# Mutating an antibody Fv against an ENTH domain-containing protein

The target is an ENTH domain-containing protein from Pancrustacea, possibly just one domain of it.

Target sequence: MSTFIRRYAKYINEKAISYRTVAFDFCKVKRGKEDGTLRTMATDQLLKTLPVLQAQLDALLDFDCTANELTNGVINSAFMLLFRDLIRLFACYNDGIINLLEKYFEMNKKQITRVF

Starting Fv, with VH and VL each numbered sequentially: VH: QVQLQQSDAELVKPGASVKISCKASGYGPGMQTMHWVKQKPEQGLEWIGYIFPALGYTKYNEKFKGKATLTADKSSSTAYMQLNSLTSEDSAVYFCKMSGSEYWGQGTTLTVSS VL: DIVMTQSQKFMSTSLGNRVSVTCKASQNIDIFVAWFQQKPGQSPKTLIYSASNRASGVPDRFTGSGSGTDFTLTINNVQSEDLAEYFCQQTYNGPRTFGGGTKLEIK

Predicted complex (target, then binder):
Amino acid sequence: MSTFIRRYAKYINEKAISYRTVAFDFCKVKRGKEDGTLRTMATDQLLKTLPVLQAQLDALLDFDCTANELTNGVINSAFMLLFRDLIRLFACYNDGIINLLEKYFEMNKKQITRVF
Amino acid sequence: QVQLQQSDAELVKPGASVKISCKASGYGPGMQTMHWVKQKPEQGLEWIGYIFPALGYTKYNEKFKGKATLTADKSSSTAYMQLNSLTSEDSAVYFCKMSGSEYWGQGTTLTVSS
Amino acid sequence: DIVMTQSQKFMSTSLGNRVSVTCKASQNIDIFVAWFQQKPGQSPKTLIYSASNRASGVPDRFTGSGSGTDFTLTINNVQSEDLAEYFCQQTYNGPRTFGGGTKLEIK
């Protein structure tokens, strides 16, 4: 219990940091279509936003949940909410990557190194 | 119980590439990441990075960007690490370890002959 | 990067004694530390996760303690099979860095 709760709290804190940094919630923006928020974002802002998104995604993937922990109903419900966030974050991340790839030939060497 | 079986030891020449495999048997529930660790003789352990096979998402230790490439084949439950432009500094034992499990792979020894 | 420091590289003890292996983090990592045992020629084995939780099959004589920056693995009633190297690892943030290791010798 305590290990899972501490990991969950750490993720929620990272989600809050992301919100304070970019002024929106990655899990609540339009994604998966050409008019998605990160899909249409200007290159300079996108290069600042993707590292913040990656940090939130990495905090979510740091979970080491065992089979025994998932038998608790409260933990299982929290895990399903985390899975929803994971899918949403990854879709948002893909929108950003597609945007960058479309602009690849316009980026200078310094910008490319900063992302890759 | 999850078991991780790594590919056999490799002896390679400088400048070559090698691809090390790690096959998982018996996955646990949920979303598992596969981590890779380097151990040189008489030296400590270094975390290389992880792959999340369900989505193909990877995260690398900056020290290993450009050196290591992590991939996975979900259908065979196998993760891969490719090491490029090998030098004697890459001679080490490499381990895989799955998140949520106490078990490590048996290790794959890489010897780069210079 | 978070630096994990194991200040003692070597330790010697006698059978039945109590020994403590220490590990210090360069920043607060809460309880997110793991301890591993590695015998010569073998892969690491997880002993402790989340500072104090024993992994499955690990004898009760292994205990972990600490939070924040200072962590300890204690081996009570040392046995001959405890001859190994012991590593800490922070699991708080990537890169998941390791301590330098402490080799335990049995007199």

All structures here are computed, and every effect reflects a model's score for the predicted interface, not a measurement.

## 1. VH Gln32→Lys

The starting design is the first incumbent, the best design so far. Its VH Gln32, in CDR-H1, has no consistent contact with the target. Replacing it with lysine is predicted to be harmless, with no clear gain, and the incumbent stays. The lysine forms a hydrogen bond to the backbone of target Cys65. A bond to a loop, made by a flexible side chain, may barely repay the cost of holding both still.

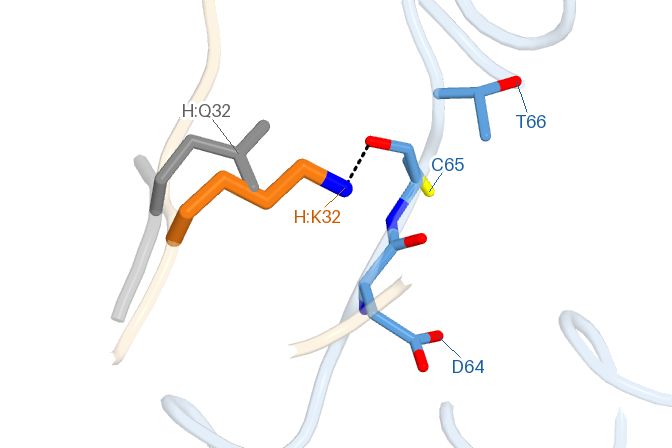
VH Gln32→Lys near target Asp64, Cys65 and Thr66, with the old side chain gray, the new one orange and target residues blue. Dashes in these pictures mark polar contacts in a single prediction; the description keeps to bonds found in a majority of the models.

## 2. VH Met31→Phe

VH Met31, also in CDR-H1, lies against target Phe83 and Leu86. With phenylalanine here, predicted affinity is essentially unchanged, so methionine is kept. The ring retains both contacts and reaches target Leu60, Phe79 and Leu82, while VH Thr33 loses touch with target Leu61. This hydrophobic patch seems to accept either side chain, and touching more of it does not guarantee a better design.

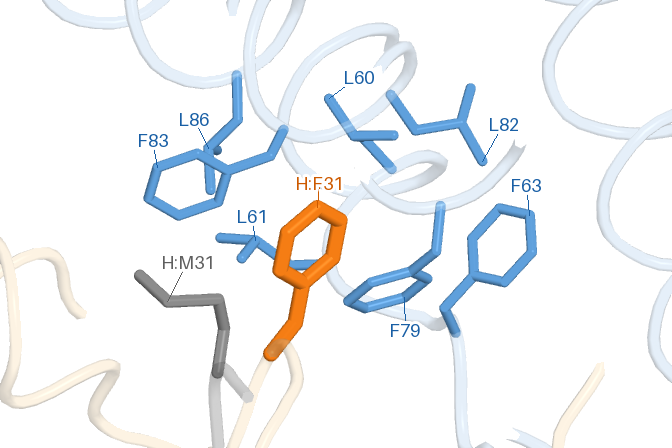
VH Met31→Phe with target Leu60, Phe79, Leu82, Phe83 and Leu86.

## 3. VL Arg96→Tyr

In CDR-L3, VL Arg96 forms a salt bridge with target Asp62 but also sits close to the positive target Arg7. The tyrosine mutant is about level with the incumbent by the score and is not adopted. Tyrosine rests against Asp62 and hydrogen-bonds to it, and the contact between VH Thr33 and target Leu61 disappears. Giving up an attraction and a repulsion together may roughly cancel out.

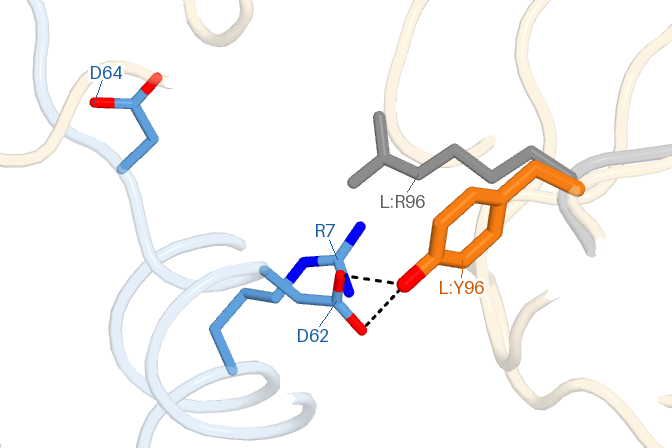
VL Arg96→Tyr with target Arg7, Asp62 and Asp64.

## 4. VH Tyr50→His

VH Tyr50, in CDR-H2, hydrogen-bonds to target Asp58 and presses against target Leu61. Histidine in its place is predicted to weaken binding. The smaller ring only grazes Leu61 and makes no bond to Asp58. Two other contacts go as well: VH Met31 with target Phe83, and VH Thr33 with Leu61. Tyrosine probably suits this spot because it is long enough to serve a polar and a nonpolar neighbor on the same helix.

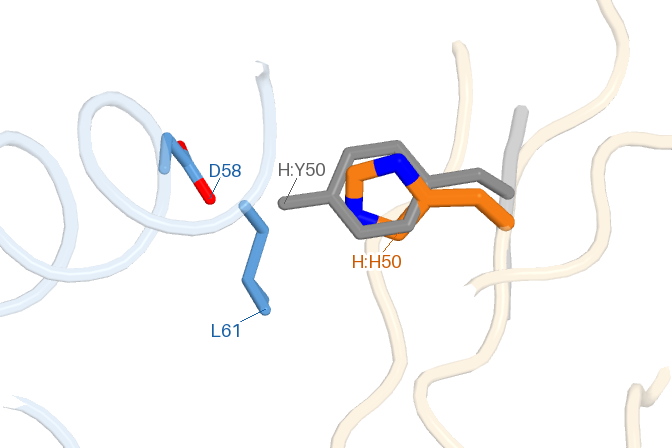
VH Tyr50→His with target Asp58 and Leu61.

## 5. VL Phe32→Trp

The ring of VL Phe32, in CDR-L1, lies against target Arg6, Arg7 and Lys10, whose long side chains offer hydrocarbon surface below their charged tips. Predicted affinity falls when it becomes tryptophan. The new ring touches the same residues, but VL Ser50 loses its hydrogen bond and packing with target Thr3, and VL Thr91 loses a hydrogen bond to Arg7. The extra bulk may push these neighbors out of position.

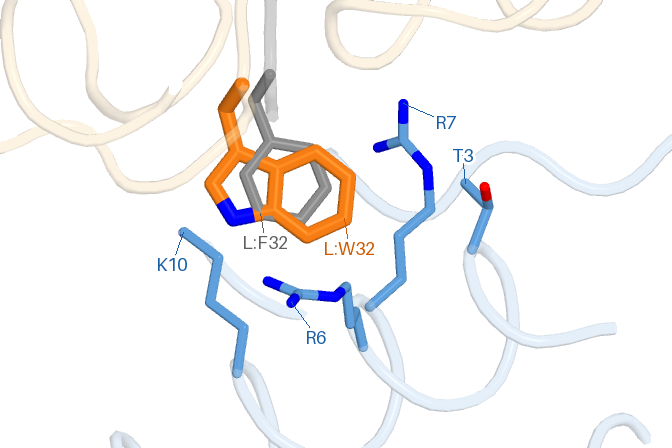
VL Phe32→Trp with target Thr3, Arg6, Arg7 and Lys10.

## 6. VL Tyr92→Lys

VL Tyr92, in CDR-L3, packs against target Lys10 and also hydrogen-bonds to it through the backbone. Lysine here is predicted to impair binding severely. The model cannot place this mutant on the target with confidence, so it has no contacts to interpret. Lysine could in principle keep the backbone bond, which suggests that the trouble is losing the ring, bringing a positive charge beside Lys10, or both.

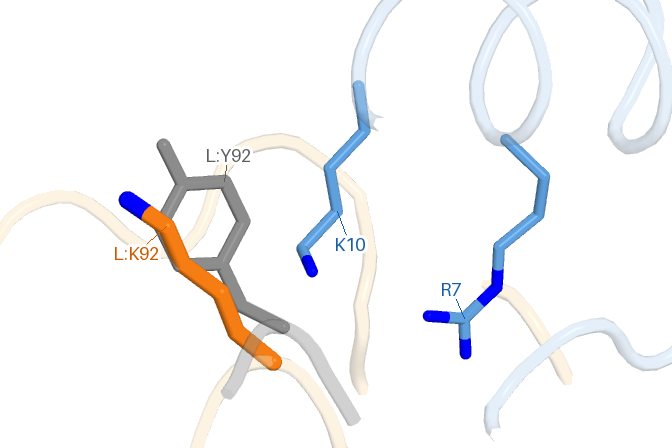
VL Tyr92→Lys with target Arg7 and Lys10.

## 7. VL Phe32→Glu

This mutation replaces the phenylalanine lying against target Arg6, Arg7 and Lys10 with an acid. The result is far inferior by the score, and no dependable binding geometry emerges. Although glutamate complements the charge of all three residues, it offers no flat nonpolar face. The fit of the ring apparently matters more here than charge matching.

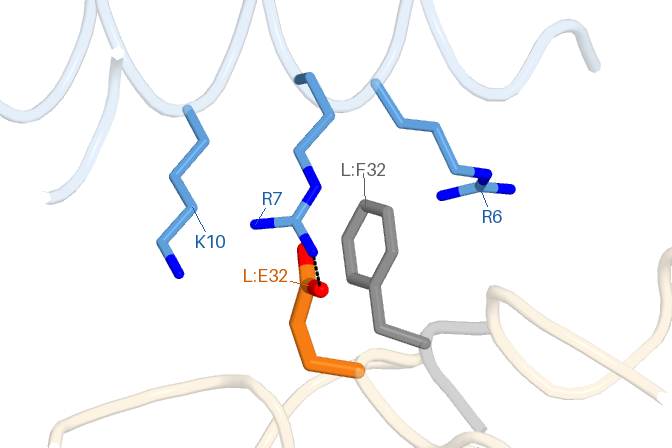
VL Phe32→Glu with target Arg6, Arg7 and Lys10.

## 8. VL Asp30→Arg

VL Asp30, in CDR-L1, sits against target Arg6 and forms a salt bridge with it. Switching to arginine makes predicted affinity fall steeply, and the arrangement of the complex becomes uncertain. The likely cause is electrostatic: an attractive pair turns into two positive charges, beside a helix already rich in them.

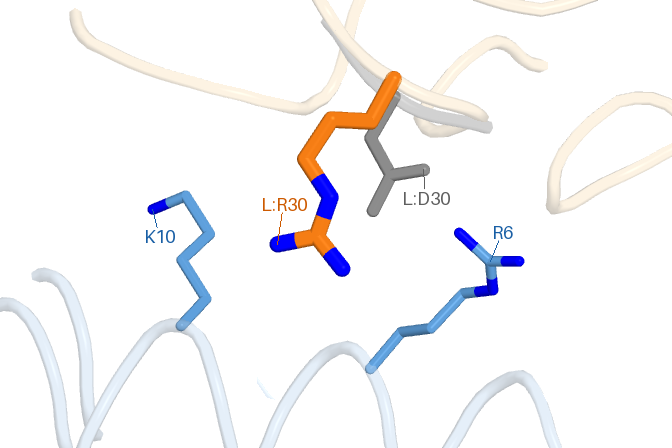
VL Asp30→Arg, laid onto the earlier design's pose, with target Arg6 and Lys10.

## 9. VL Phe32→Tyr

Tyrosine adds just a hydroxyl to the ring that contacts target Arg6, Arg7 and Lys10. The mutation is predicted to be very harmful, leaving no trustworthy model of the complex. The incumbent's contacts do not explain so large an effect. Taken with tryptophan and glutamate, it suggests a closely fitted site that tolerates neither added size nor added polarity.

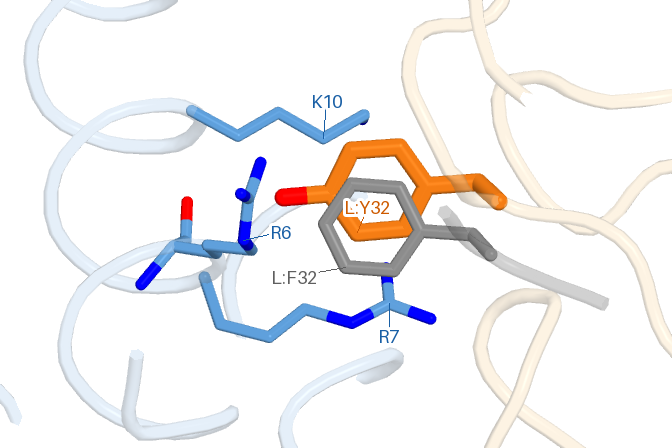
VL Phe32→Tyr with target Arg6, Arg7 and Lys10.

## 10. VH Thr33→Ile

VH Thr33, in CDR-H1, touches target Leu61. Isoleucine keeps its branched shape but replaces the hydroxyl with a larger, nonpolar group. This is predicted to weaken binding greatly, and the Fv finds no reliable placement. Losing the Leu61 contact is unlikely to be the whole explanation, since mutants 2 and 3 lose it at no evident cost. Threonine may instead help shape the binder's own surface.

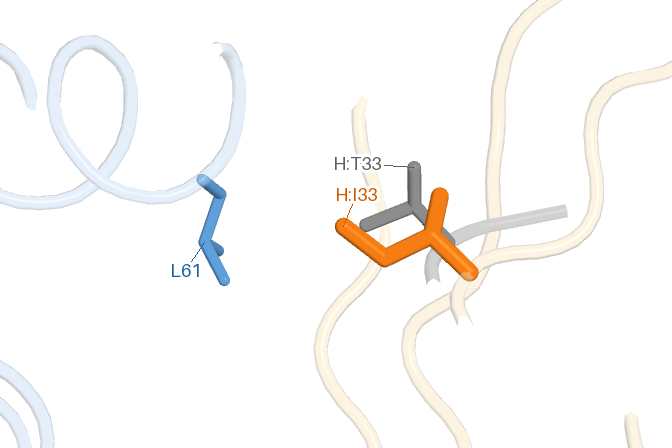
VH Thr33→Ile with target Leu61.

## 11. VL Ser50→Leu

In CDR-L2, VL Ser50 both touches and hydrogen-bonds to target Thr3. The leucine mutant is inferior by the score. Leucine contacts Thr3 and reaches target Arg7, but its side chain cannot hydrogen-bond. Packing is also lost between VL Phe32 and target Arg6, VH Met31 and target Phe83, and VH Thr33 and target Leu61. Losses in both chains suggest that the bulkier residue shifts how the whole Fv sits.

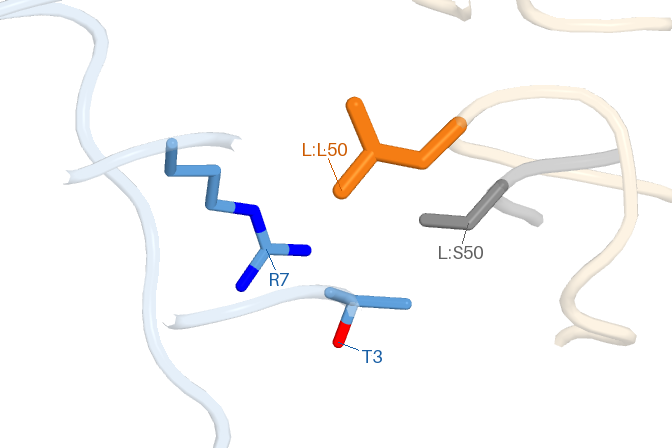
VL Ser50→Leu with target Thr3 and Arg7.

## 12. VH Thr33→Asp

Here the threonine next to target Leu61 becomes a residue of similar size with a negative charge. Aspartate is predicted to impair binding badly, and the model settles on no convincing complex. A charge beside leucine could be costly. Since nonpolar isoleucine also fares poorly, however, the position may need threonine's particular combination of size, shape and a neutral hydroxyl.

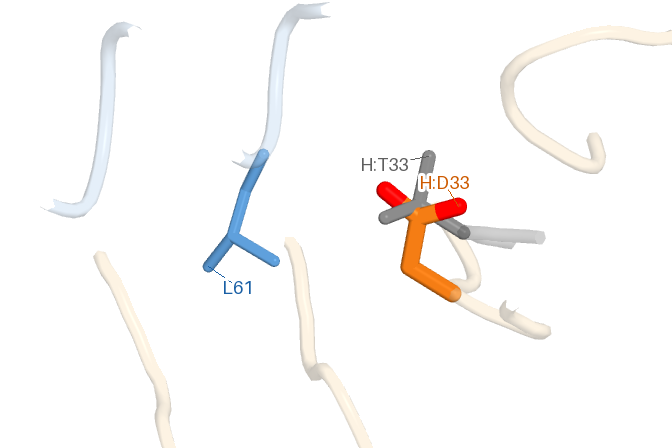
VH Thr33→Asp with target Leu61.

## 13. VL Thr91→Glu

VL Thr91, in CDR-L3, hydrogen-bonds to target Arg7 through both its backbone and its side chain. With glutamate, predicted affinity rises, and this mutant becomes the incumbent. Only the backbone bond remains, and no steady salt bridge replaces the other. The further changes involve VL Arg96, which no longer sits close to Arg7 and gains a salt bridge with target Asp58. The benefit may therefore be indirect, with the acid easing a crowd of positive charges and letting Arg96 reach another partner.

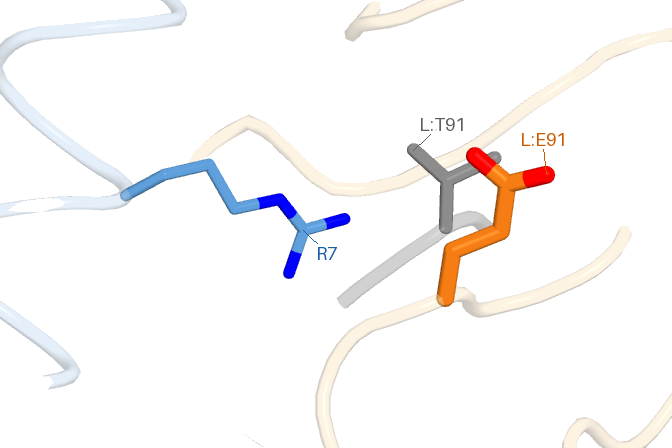
VL Thr91→Glu with target Arg7.

## 14. VH Tyr57→Leu

In the incumbent, which now carries VL Glu91, VH Tyr57 of CDR-H2 spreads across target Leu57, Leu61, Phe90 and Tyr93. Leucine is predicted to be harmful, and the mutation is dropped. It keeps the other contacts but no longer reaches Phe90. A salt bridge appears between VL Glu91 and target Arg7, yet does not make up the difference. This broad hydrophobic patch probably needs the reach of an aromatic ring.

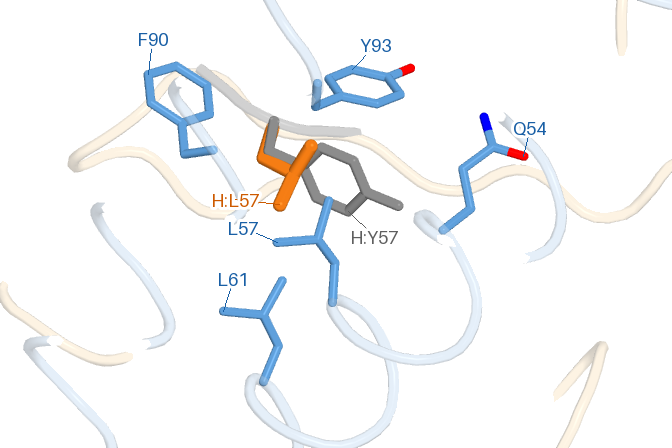
VH Tyr57→Leu with target Gln54, Leu57, Leu61, Phe90 and Tyr93.

## 15. VH Tyr57→Gly

Glycine removes the side chain that covers target Leu57, Leu61, Phe90 and Tyr93. Predicted affinity drops sharply, and the Fv can no longer be positioned with any certainty. The trend from tyrosine through leucine to glycine fits the idea that covering this patch anchors the complex, though glycine may also loosen the loop.

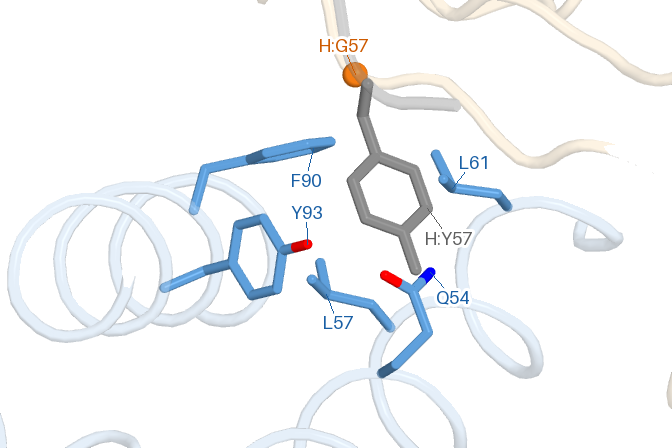
VH Tyr57→Gly with target Gln54, Leu57, Leu61, Phe90 and Tyr93.

## 16. VH Ser99→Lys

VH Ser99, in CDR-H3, hydrogen-bonds to target Asp64 in the incumbent. Lysine is predicted to strengthen binding, so it joins VL Glu91 in a new incumbent. The lysine gives up the Asp64 bond, lies against target Asp62 and comes near the like charge of target Arg7, while VH Met31 loses a contact with target Phe79. These contacts do not clearly explain the gain. The positive charge may suit the acidic surroundings even without a salt bridge, and VL Glu91 may soften the repulsion from Arg7.

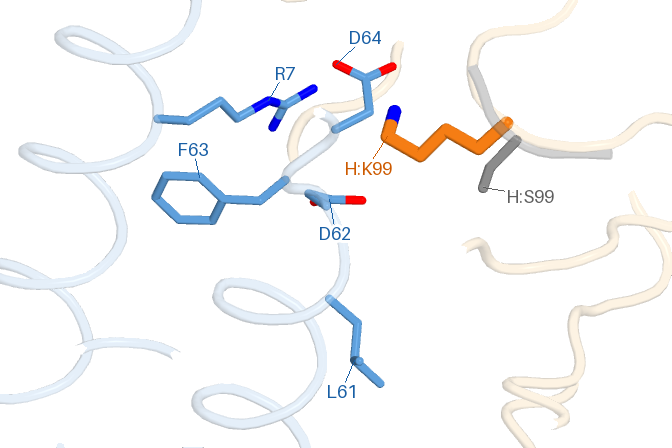
VH Ser99→Lys with target Arg7, Leu61, Asp62, Phe63 and Asp64.

## 17. VH Gly100→Tyr

The next residue in CDR-H3, VH Gly100, only brushes target Asp64 in the incumbent. Adding a tyrosine side chain is predicted to impair binding, and glycine stays. The ring does pack against Asp64, so a lack of contact is not the explanation. Covering a carboxylate may cost it favorable interactions with water, or this short loop may depend on glycine's backbone freedom.

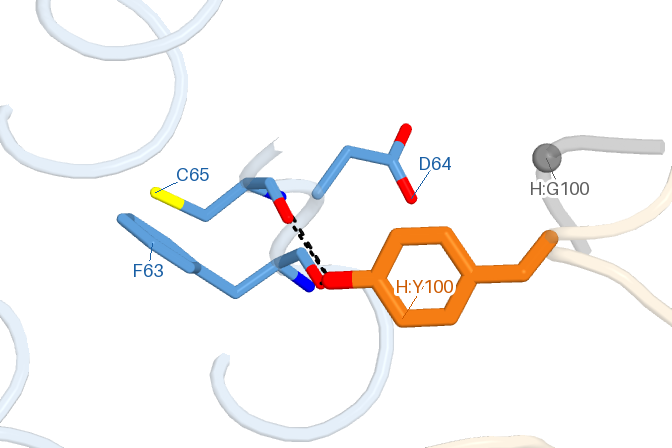
VH Gly100→Tyr with target Phe63, Asp64 and Cys65.

## 18. VH Lys59→Asp

VH Lys59, in CDR-H2, rests against target Asp58, with which it forms a salt bridge in the starting design. Reversing its charge is predicted to be highly harmful, so the incumbent stands. No credible bound arrangement is found. Repulsion between the two aspartates is the probable reason, mirroring the charge reversal opposite target Arg6.

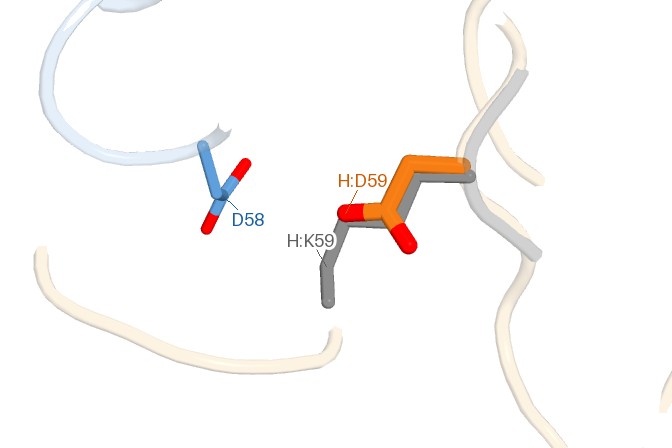
VH Lys59→Asp, laid onto the earlier design's pose, with target Asp58.

## The best design

The best design carries VL Thr91→Glu and VH Ser99→Lys. It is far superior to the start by the score, although its interface is predicted with only moderate confidence.

Final sequence: VH: QVQLQQSDAELVKPGASVKISCKASGYGPGMQTMHWVKQKPEQGLEWIGYIFPALGYTKYNEKFKGKATLTADKSSSTAYMQLNSLTSEDSAVYFCKMKGSEYWGQGTTLTVSS VL: DIVMTQSQKFMSTSLGNRVSVTCKASQNIDIFVAWFQQKPGQSPKTLIYSASNRASGVPDRFTGSGSGTDFTLTINNVQSEDLAEYFCQQEYNGPRTFGGGTKLEIK

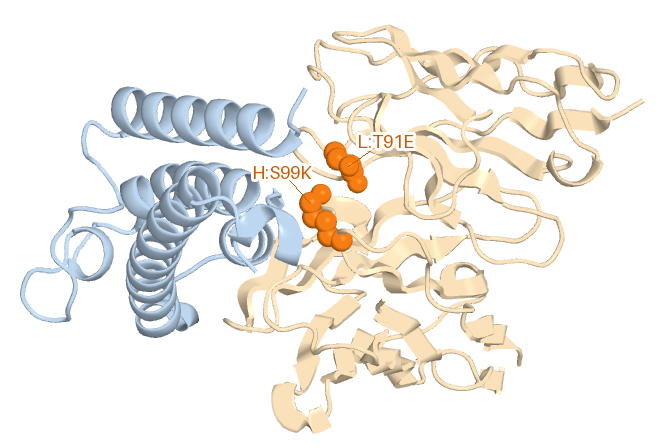
The whole final complex, with the target pale blue, the binder pale orange and the side chains that differ from the start as orange spheres.

## What this target wants from a binder

On the target helix bearing Thr3, Arg6, Arg7 and Lys10, the predictions favor acids and well-fitted rings from VL. That means Asp30 opposite Arg6, Glu91 near Arg7, phenylalanine specifically at position 32, Tyr92 against Lys10 and a small hydrogen-bonding Ser50 at Thr3. They disfavor positive charge at VL 30 or 92 and a bulky nonpolar residue at VL 50.

On the hydrophobic face formed by target Leu57, Leu61, Phe83, Leu86, Phe90 and Tyr93, the predictions favor large rings from VH, particularly Tyr50 and Tyr57. VH Phe52 and Leu55 also cover this face but are untested. VH 31 accepts methionine or phenylalanine, whereas VH 33 is best left as threonine.

Around target Asp58 and Asp62, they favor lysine at VH 59 and VH 99, with either arginine or tyrosine tolerated at VL 96 in the starting design. An acid at VH 59 and a large ring in place of VH Gly100 are both to be avoided. Overall, the predictions favor keeping the existing rings and adjusting the charges around them, rather than adding bulk to gain contacts.